# Fitting a minibinder to a nucleotidyltransferase domain

The surface covered here belongs to a nucleotidyltransferase domain-containing protein from an Omnitrophica bacterium. It spans a helix, neighbouring strands and several loops, with charged residues around hydrophobic ones. An 88-residue minibinder meets it mainly through its third and fourth helices.

Target: MVGGIKGLKEAYLFGSYASNKMDSSSDIDLLAIGTHSVLELQRVIAKLQKDTGREFNVTNLSPKEFEAKKKDKGHFINSVFKTKIIRLV

Starting binder: SEEEEEEEIIEELAKLLKGNEKDVDELADIVVRKYKKISLKFLLQLIVLLIDLFRAKAAEKGGEEDEEEMEKFIKAFAKFFRKMKKKQ

Predicted starting complex, target first:
């Protein structure tokens, strides 16, 4: 019955993959928000990188960190949400 | 095994996407009926599959890839994944 990682609240796909411009070297950019184990998520990502041949770049934030960073106008998080993104979790 | 079931579904979806069965609702329904829960790993594998297939289609047409169609599939599977999490 478990479909995800315990404590992972939100996850987004963003960056050049989610833009109108895709190239042969595009990495998969993920933003993961939650109280989840970063190491557990990293283990899942490592297996995915091996199985798919695609590199994943994961940014992890706690929900508290996420809320604080949304209020900081200069933080890259605000730039991410102004671009094309896709909510996964 | 759960991993074997997920791999079978990915193979079936890849075949449907190549065979011009492009109804997002039909593909999502297949996943729901054949696999009652999906993992985050499975969702991310599906996303990579979709990227690769749509990039191949764009290269074959010699033009701009249909990112809107690709996004519709990704959003549909992500929505299904989120619904399965809420059942817990």
């Amino acid at each position: 019955m478990v479909g995800g990682i315990k404590g992972l609240k939100e996850a987004y796909l963003f960056g050049s993959y989610a833009s109108n411009k895709m190239d042969s070297s595009s990495d998969i950019d993920l933003l993961a928000i939650g109280t989840h184990s970063v190491l557990e998520l990293q283990r899942v990502i490592a297996k995915l990188q091996k199985d798919t041949g695609r590199e994943f770049n994961v940014t992890n934030l706690s929900p508290k960190e996420f809320e604080a960073k949304k209020k900081d106008k200069g933080h890259f998080i605000n730039s991410v949400f102004k671009t094309k993104i896709i909510r996964l979790v | 095994s759960e991993e074997e079931e997920e791999e079978e579904i990915i193979e079936e979806l890849a075949k449907l996407l190549k065979g011009n069965e492009k109804d997002v609702d039909e593909l999502a329904d297949i996943v729901v009926r054949k696999y009652k829960k999906i993992s985050l790993k499975f969702l991310l594998q599906l996303i990579v599959l979709l990227i690769d297939l749509f990039r191949a289609k764009a290269a074959e047409k010699g033009g701009e890839e249909d990112e809107e169609e690709m996004e519709k599939f990704i959003k549909a599977f992500a929505k299904f994944f989120r619904k399965m999490k809420k059942k817990q």

All structures and binding changes are computed, with nothing measured at the bench. Each candidate makes swaps in the binder and is compared with the parent sequence, the best design so far.

## R55K, M70A and R82K

Q: Arg55 hydrogen-bonds to target Ser26, Met70 grazes target Tyr17, and Arg82 binds the backbone of target Arg87 while resting on Leu88 and Val89. With R55K, M70A and R82K, is predicted binding stronger or weaker?

A: Far weaker, with no reliable placement on the target. Lysine keeps arginine's charge but offers fewer hydrogen bonds, which may matter, though no swap is isolated.

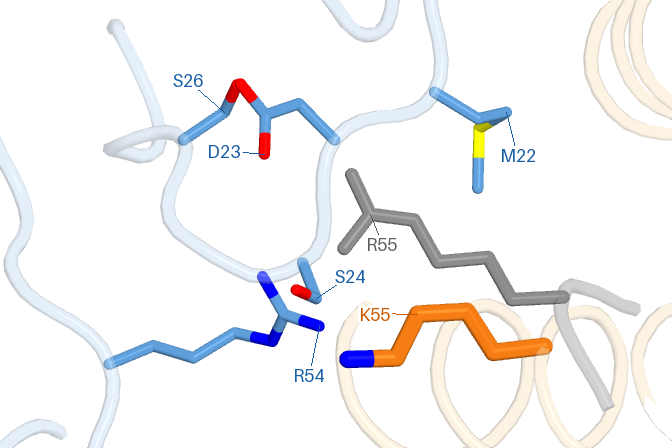
R55K near target Ser26 and Arg54, with the old side chain gray, the new one orange and target residues blue. In every panel, a dashed line is a polar contact in that particular model; the discussion ignores those that don't recur across predictions.

## L40K, K41E and K85L

Q: Leu40 touches target Gly3 and Ile5, Lys41 lies along target Val44, Lys47 and Leu48, and Lys85 bonds to the backbone of target Leu8. Are L40K, K41E and K85L predicted to enhance, reduce or preserve affinity?

A: Reduce it sharply. The model finds no convincing complex, possibly because the new charges at 40 and 41 face hydrophobic surface.

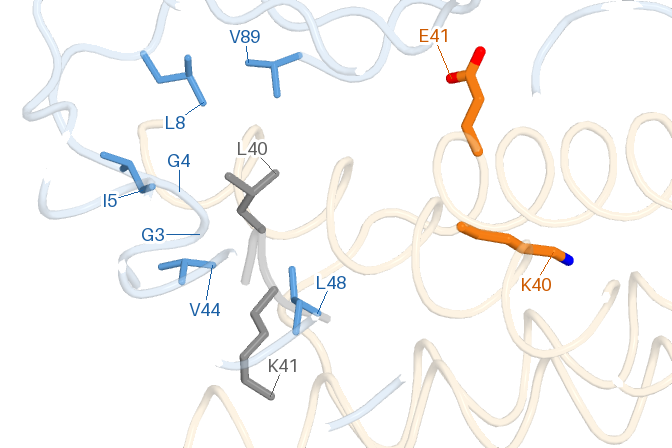
L40K and K41E, overlaid on the parent's pose, near target Ile5, Val44 and Leu48.

## I47V and D52W

Q: Ile47 rests on target Leu88, and Asp52 forms a salt bridge with target Arg54. Do I47V and D52W improve the modelled fit?

A: No, predicted binding worsens greatly, and the binder's position becomes uncertain. Valine shortens a hydrophobic contact and tryptophan removes a charge pair; either could be responsible.

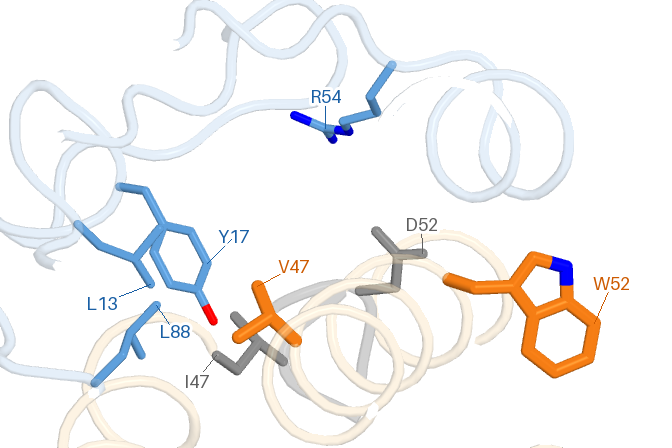
I47V and D52W beside target Leu88 and Arg54.

## E67Y and E71K

Q: Glu67 touches target Asn20, while Glu71 pairs with target Lys84 and contacts Ile86. Do E67Y and E71K weaken predicted binding?

A: No, it looks about the same, and the parent sequence stays. Tyr67 adds contact with target Met22. Lys71 hydrogen-bonds to target Asn20 but faces Lys84's like charge, so gains and losses may cancel.

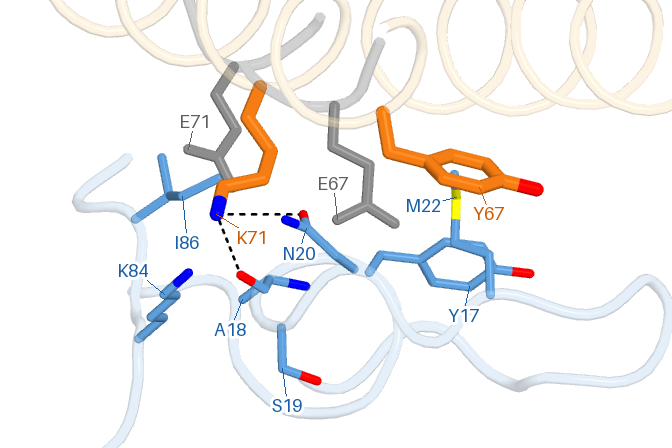
E67Y and E71K near target Asn20, Met22 and Lys84.

## Q45R and K85L

Q: Gln45 lies against target Leu48, and Lys85 bonds to the backbone of target Leu8. Would Q45R and K85L give a stronger or weaker predicted binder?

A: Stronger, and both swaps carry forward. Arg45 keeps the Leu48 contact and adds a salt bridge to target Asp51, while Leu85 settles on target Gly3. Binder Leu43 also reaches target Leu88. Charge pairing and extra packing may both contribute.

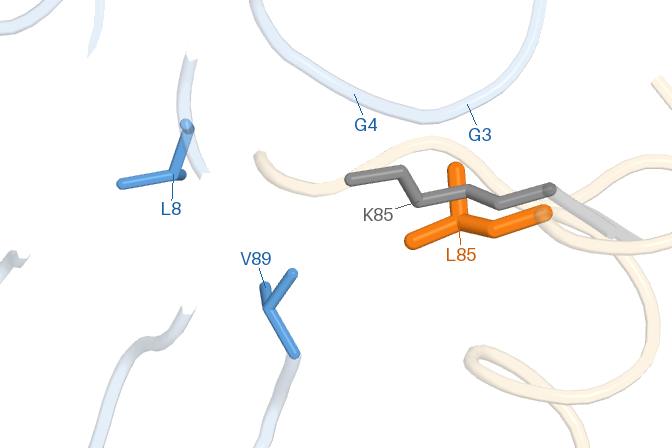
K85L near target Gly3 and Leu8.

## R45L, E67R and Q88E

Q: Arg45 engages target Leu48 and Asp51, Glu67 now touches target Ala18, and Gln88 skims target Val2 and Gly3. Is the expected effect of R45L, E67R and Q88E enhancing, reducing or neutral?

A: Affinity-reducing. Arg67 and Glu88 bond to the backbone of target Ser19 and Val2 respectively, but Leu45 hardly reaches the target helix. Losing its salt bridge, along with that between binder Glu3 and target Lys47, may outweigh the gains.

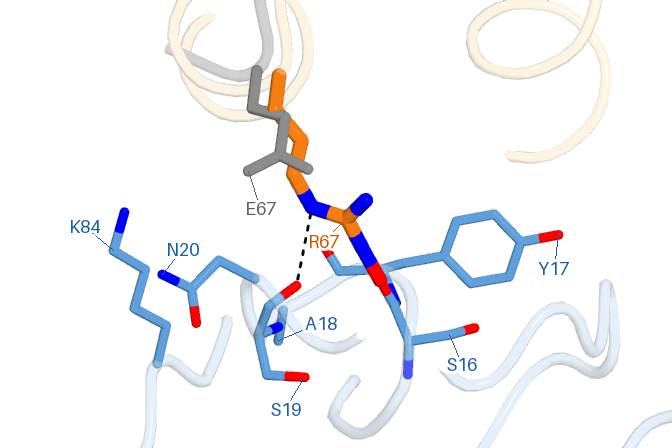
E67R near target Ala18 and Ser19.

## K37V and I38V

Q: In a binder loop, Lys37 touches target Val2, and Ile38 brushes target Val2 and Gly3. Do K37V and I38V improve the modelled fit?

A: Yes, predicted binding improves, and both join the parent sequence. Neither valine makes much contact, but binder Leu40 gains target Leu88, and binder Ile51 and Ile74 gain target Tyr17. The loop may let the helices seat better.

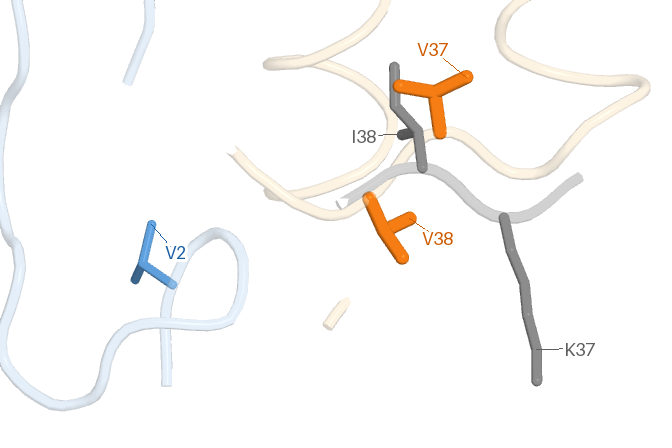
K37V and I38V near target Val2.

## K22I, R55G and G63D

Q: Lys22 and Gly63 have no lasting target contacts, and Arg55 sits near the like charge of target Arg54. Do K22I, R55G and G63D weaken predicted binding?

A: Yes. Ile22 and Asp63 find no partners, and Gly55 only grazes target Met22. Binder Leu40 and Leu43 lose target Leu88, perhaps because glycine destabilises their helix.

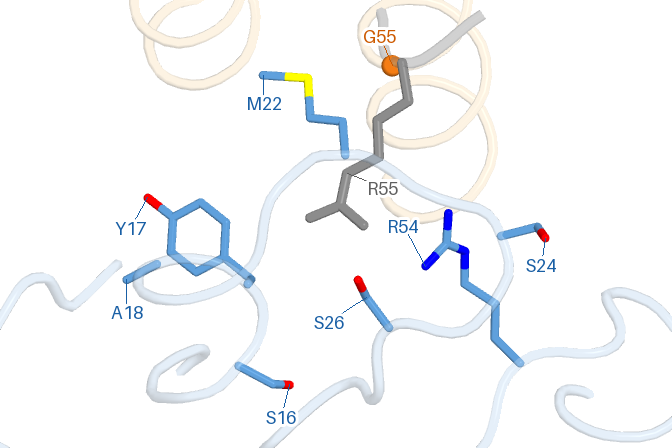
R55G near target Met22 and Arg54.

## E71Y and F81Y

Q: Glu71 pairs with target Lys84, and Phe81 rests on target Leu88. With E71Y and F81Y, is predicted binding stronger or weaker?

A: Weaker. Tyr71 contacts target Tyr17, Lys84 and Ile86, and binder Glu68 takes over the salt bridge. Tyr81, however, barely meets target Leu88, and binder Arg45 loses target Asp51. The hydroxyl at 81 may suit this nonpolar spot poorly.

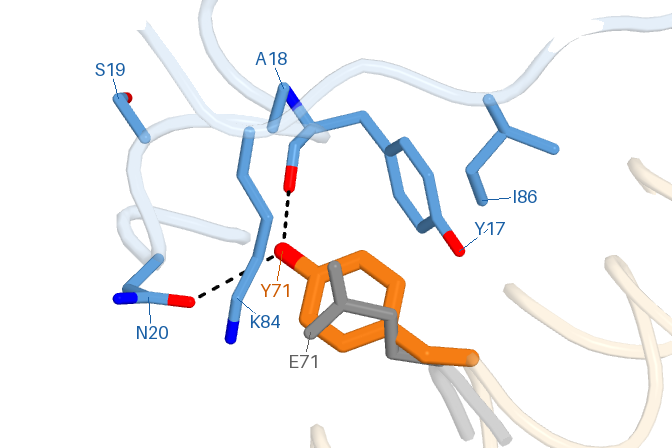
E71Y near target Tyr17, Lys84 and Ile86.

## E3K, L43Y and R55Y

Q: Glu3 pairs with target Lys47, Leu43 touches target Leu88, and Arg55 neighbours target Arg54. Are E3K, L43Y and R55Y predicted to enhance, reduce or preserve affinity?

A: Reduce it. Tyr43 and Tyr55 bond to the backbone of target Leu88 and Tyr17 respectively, but Lys3 has no partner. Binder Leu44 loses target Leu30 and Phe56, suggesting that the larger rings disturb central packing.

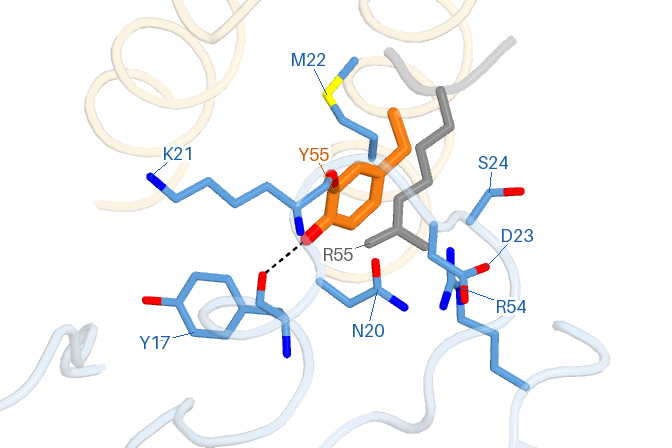
R55Y near target Tyr17 and Met22.

## K41Y and F54Y

Q: Lys41 lies on target Val44 and Leu48, while Phe54 has no regular target partner. Do K41Y and F54Y improve the modelled fit?

A: No, predicted binding worsens. Tyr41 touches target Lys47 and Leu48 and hydrogen-bonds to Asp51; Tyr54 adds no contact. Binder Leu40 and Leu43 lose target Leu88, so the ring at 41 may shift the helix.

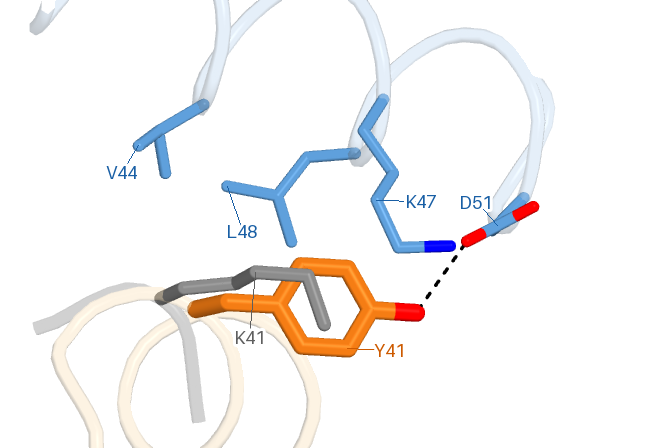
K41Y among target Val44, Lys47, Leu48 and Asp51.

## A59R and E71Y

Q: Ala59 makes no steady target contact, and Glu71 pairs with target Lys84. Do A59R and E71Y weaken predicted binding?

A: Yes, greatly. Arg59 finds no partner, while Tyr71 lies on target Lys84 and Ile86 and bonds to the Ile85 backbone. Binder Leu44, Ile47 and Val48 lose target Leu30, Leu88 and Arg54 respectively, suggesting a poorer seat for the third helix.

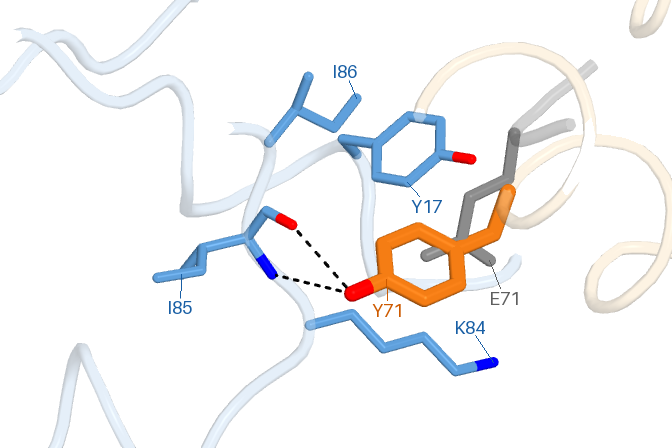
E71Y near target Lys84, Ile85 and Ile86.

## K41Y and R55E

Q: Lys41 contacts target Val44 and Leu48, and Arg55 faces target Arg54. Would K41Y and R55E give a stronger or weaker predicted binder?

A: Weaker. Tyr41 again bonds to target Asp51, and Glu55 pairs with target Arg54 and bonds to the backbone of Asp23 and Ser24. Yet binder Leu40, Leu43 and Phe81 all leave target Leu88. The polar gains apparently cannot repay that packing.

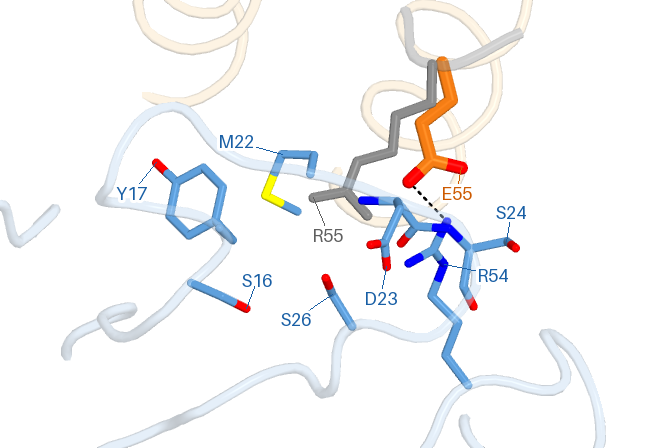
R55E near target Asp23, Ser24 and Arg54.

## A59R, E71Y and F80A

Q: Neither Ala59 nor Phe80 holds a target contact, while Glu71 pairs with target Lys84. Is the expected effect of A59R, E71Y and F80A enhancing, reducing or neutral?

A: Affinity-enhancing, and all three carry forward. Tyr71 rests on target Lys84 and Ile86, binder Glu68 pairs with Lys84, and binder Arg45 trades target Asp51 for Thr52.

The other two swaps fared far worse without F80A, so it makes the difference in this combination. Ala80 has no steady target contact. Removing the ring may let the binder's helices resettle, since Leu44 now keeps target Leu30.

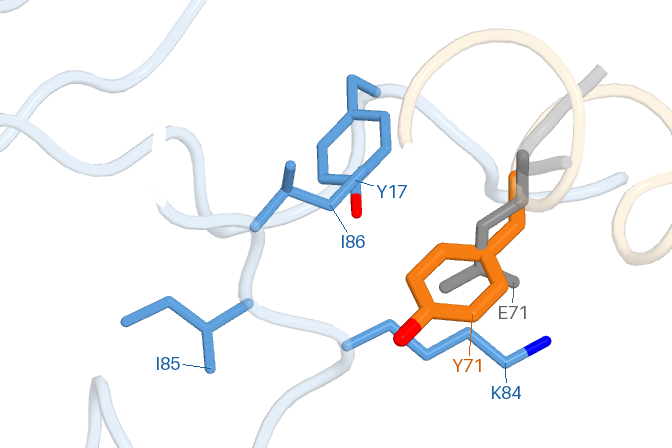
E71Y beside target Lys84 and Ile86.

## L44I and R55E

Q: Leu44 nestles against target Leu30, Leu48 and Phe56, and Arg55 remains near target Arg54. Do L44I and R55E improve the modelled fit?

A: No, predicted binding is much worse. Glu55 forms its salt bridge, but Ile44 exchanges target Leu30 for Leu88. Isoleucine branches closer to the backbone than leucine and may fit this hollow less well.

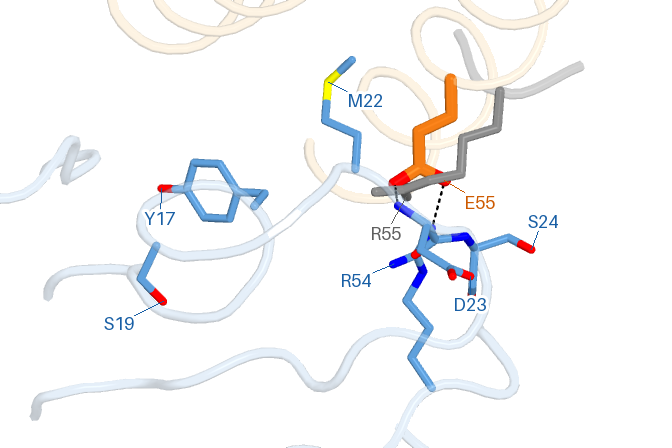
R55E near target Met22, Asp23, Ser24 and Arg54.

## K41Y, R55E and F81Y

Q: Lys41 spans target Val44, Lys47 and Leu48, Arg55 neighbours target Arg54, and Phe81 touches target Leu88. Do K41Y, R55E and F81Y weaken predicted binding?

A: Yes. Tyr41 and Glu55 again engage target Asp51 and Arg54, and this time Tyr81 keeps target Leu88. Binder Leu40 loses Leu88, as in every candidate with Tyr41, which may explain the decline.

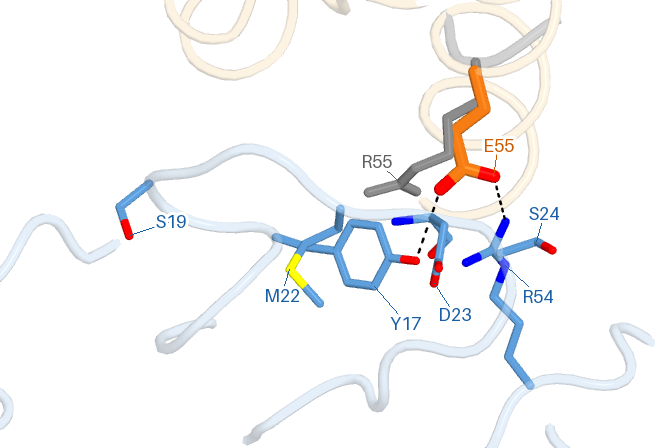
R55E near target Asp23, Ser24 and Arg54.

## L44I and F54Y

Q: Leu44 contacts target Leu30, Leu48 and Phe56, while Phe54 lacks a steady target partner. With L44I and F54Y, is predicted binding stronger or weaker?

A: Much weaker. Tyr54 adds no contact, Ile44 again misses target Leu30, and binder Ile74 leaves target Tyr17. Large losses with different companion swaps point to L44I, though it is never tested alone.

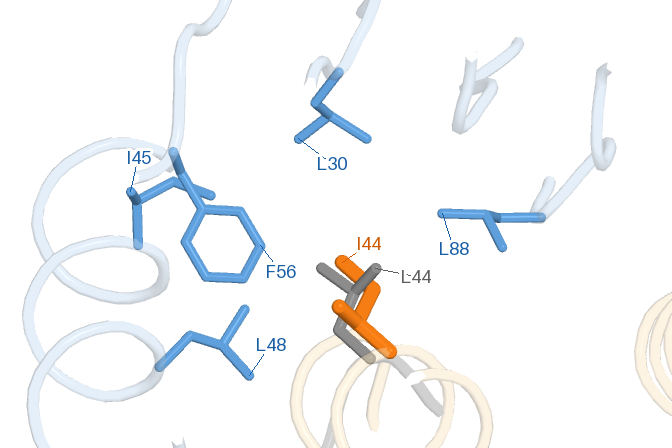
L44I among target Leu30, Leu48, Phe56 and Leu88.

## D52K and R82K

Q: Asp52 pairs with target Arg54, and Arg82 grips target Arg87, Leu88 and Val89. Are D52K and R82K predicted to enhance, reduce or preserve affinity?

A: Reduce it severely, leaving no dependable bound arrangement. Lys52 would put like charges together, and Lys82 may not reproduce arginine's backbone bond. Every candidate altering either position loses a credible complex, although other swaps are always present.

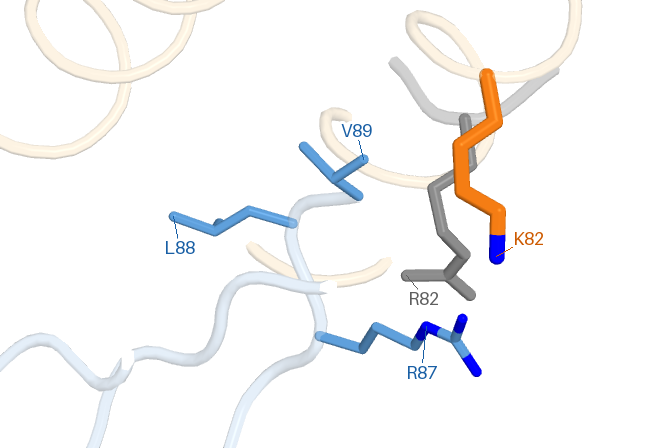
R82K beside target Arg87, Leu88 and Val89.

## What this target wants from a binder

The best design carries K37V, I38V, Q45R, A59R, E71Y, F80A and K85L. It is predicted to bind far better than the start, with a confidently modelled interface.

Final binder: SEEEEEEEIIEELAKLLKGNEKDVDELADIVVRKYKVVSLKFLLRLIVLLIDLFRAKAREKGGEEDEEEMYKFIKAFAKAFRKMLKKQ

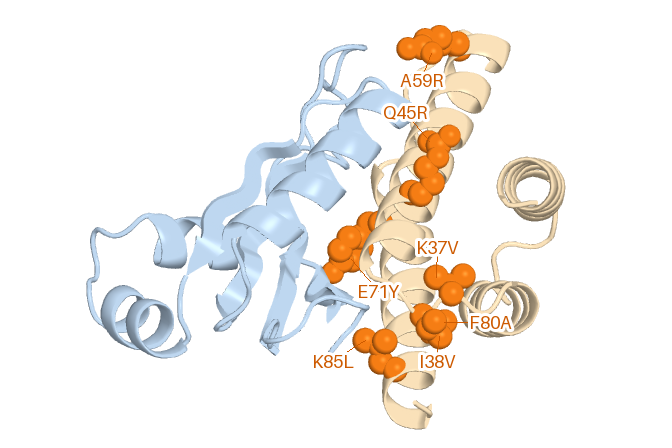
The final complex, with the target pale blue, the binder pale orange and side chains that differ from the start as orange spheres.

The predictions favor a hydrophobic centre. Binder Leu44 reaches target Leu30, Leu48 and Phe56, while binder Leu40, Leu43, Ala78 and Phe81 surround target Leu88. Binder Ile47 meets target Leu13, and binder Ile74 covers target Tyr17 and Ile86.

At the edges, they favor an acid at 52 for target Arg54, Glu68 for target Lys84, and Arg82 along the target's last strand. Long, basic Lys41 and Arg45 suit the target helix. Small side chains at 37, 38 and 80 accompany gains despite little direct contact, and Tyr71 with Arg59 is favored only alongside Ala80.

They argue against isoleucine at 44, tyrosine at 41, and replacing Asp52 or Arg82. No candidate replacing Arg55 improves, despite its like-charged neighbour. Most of this evidence comes from combined swaps, but it repeatedly warns against gaining polar contacts at the expense of packing on target Leu30 and Leu88.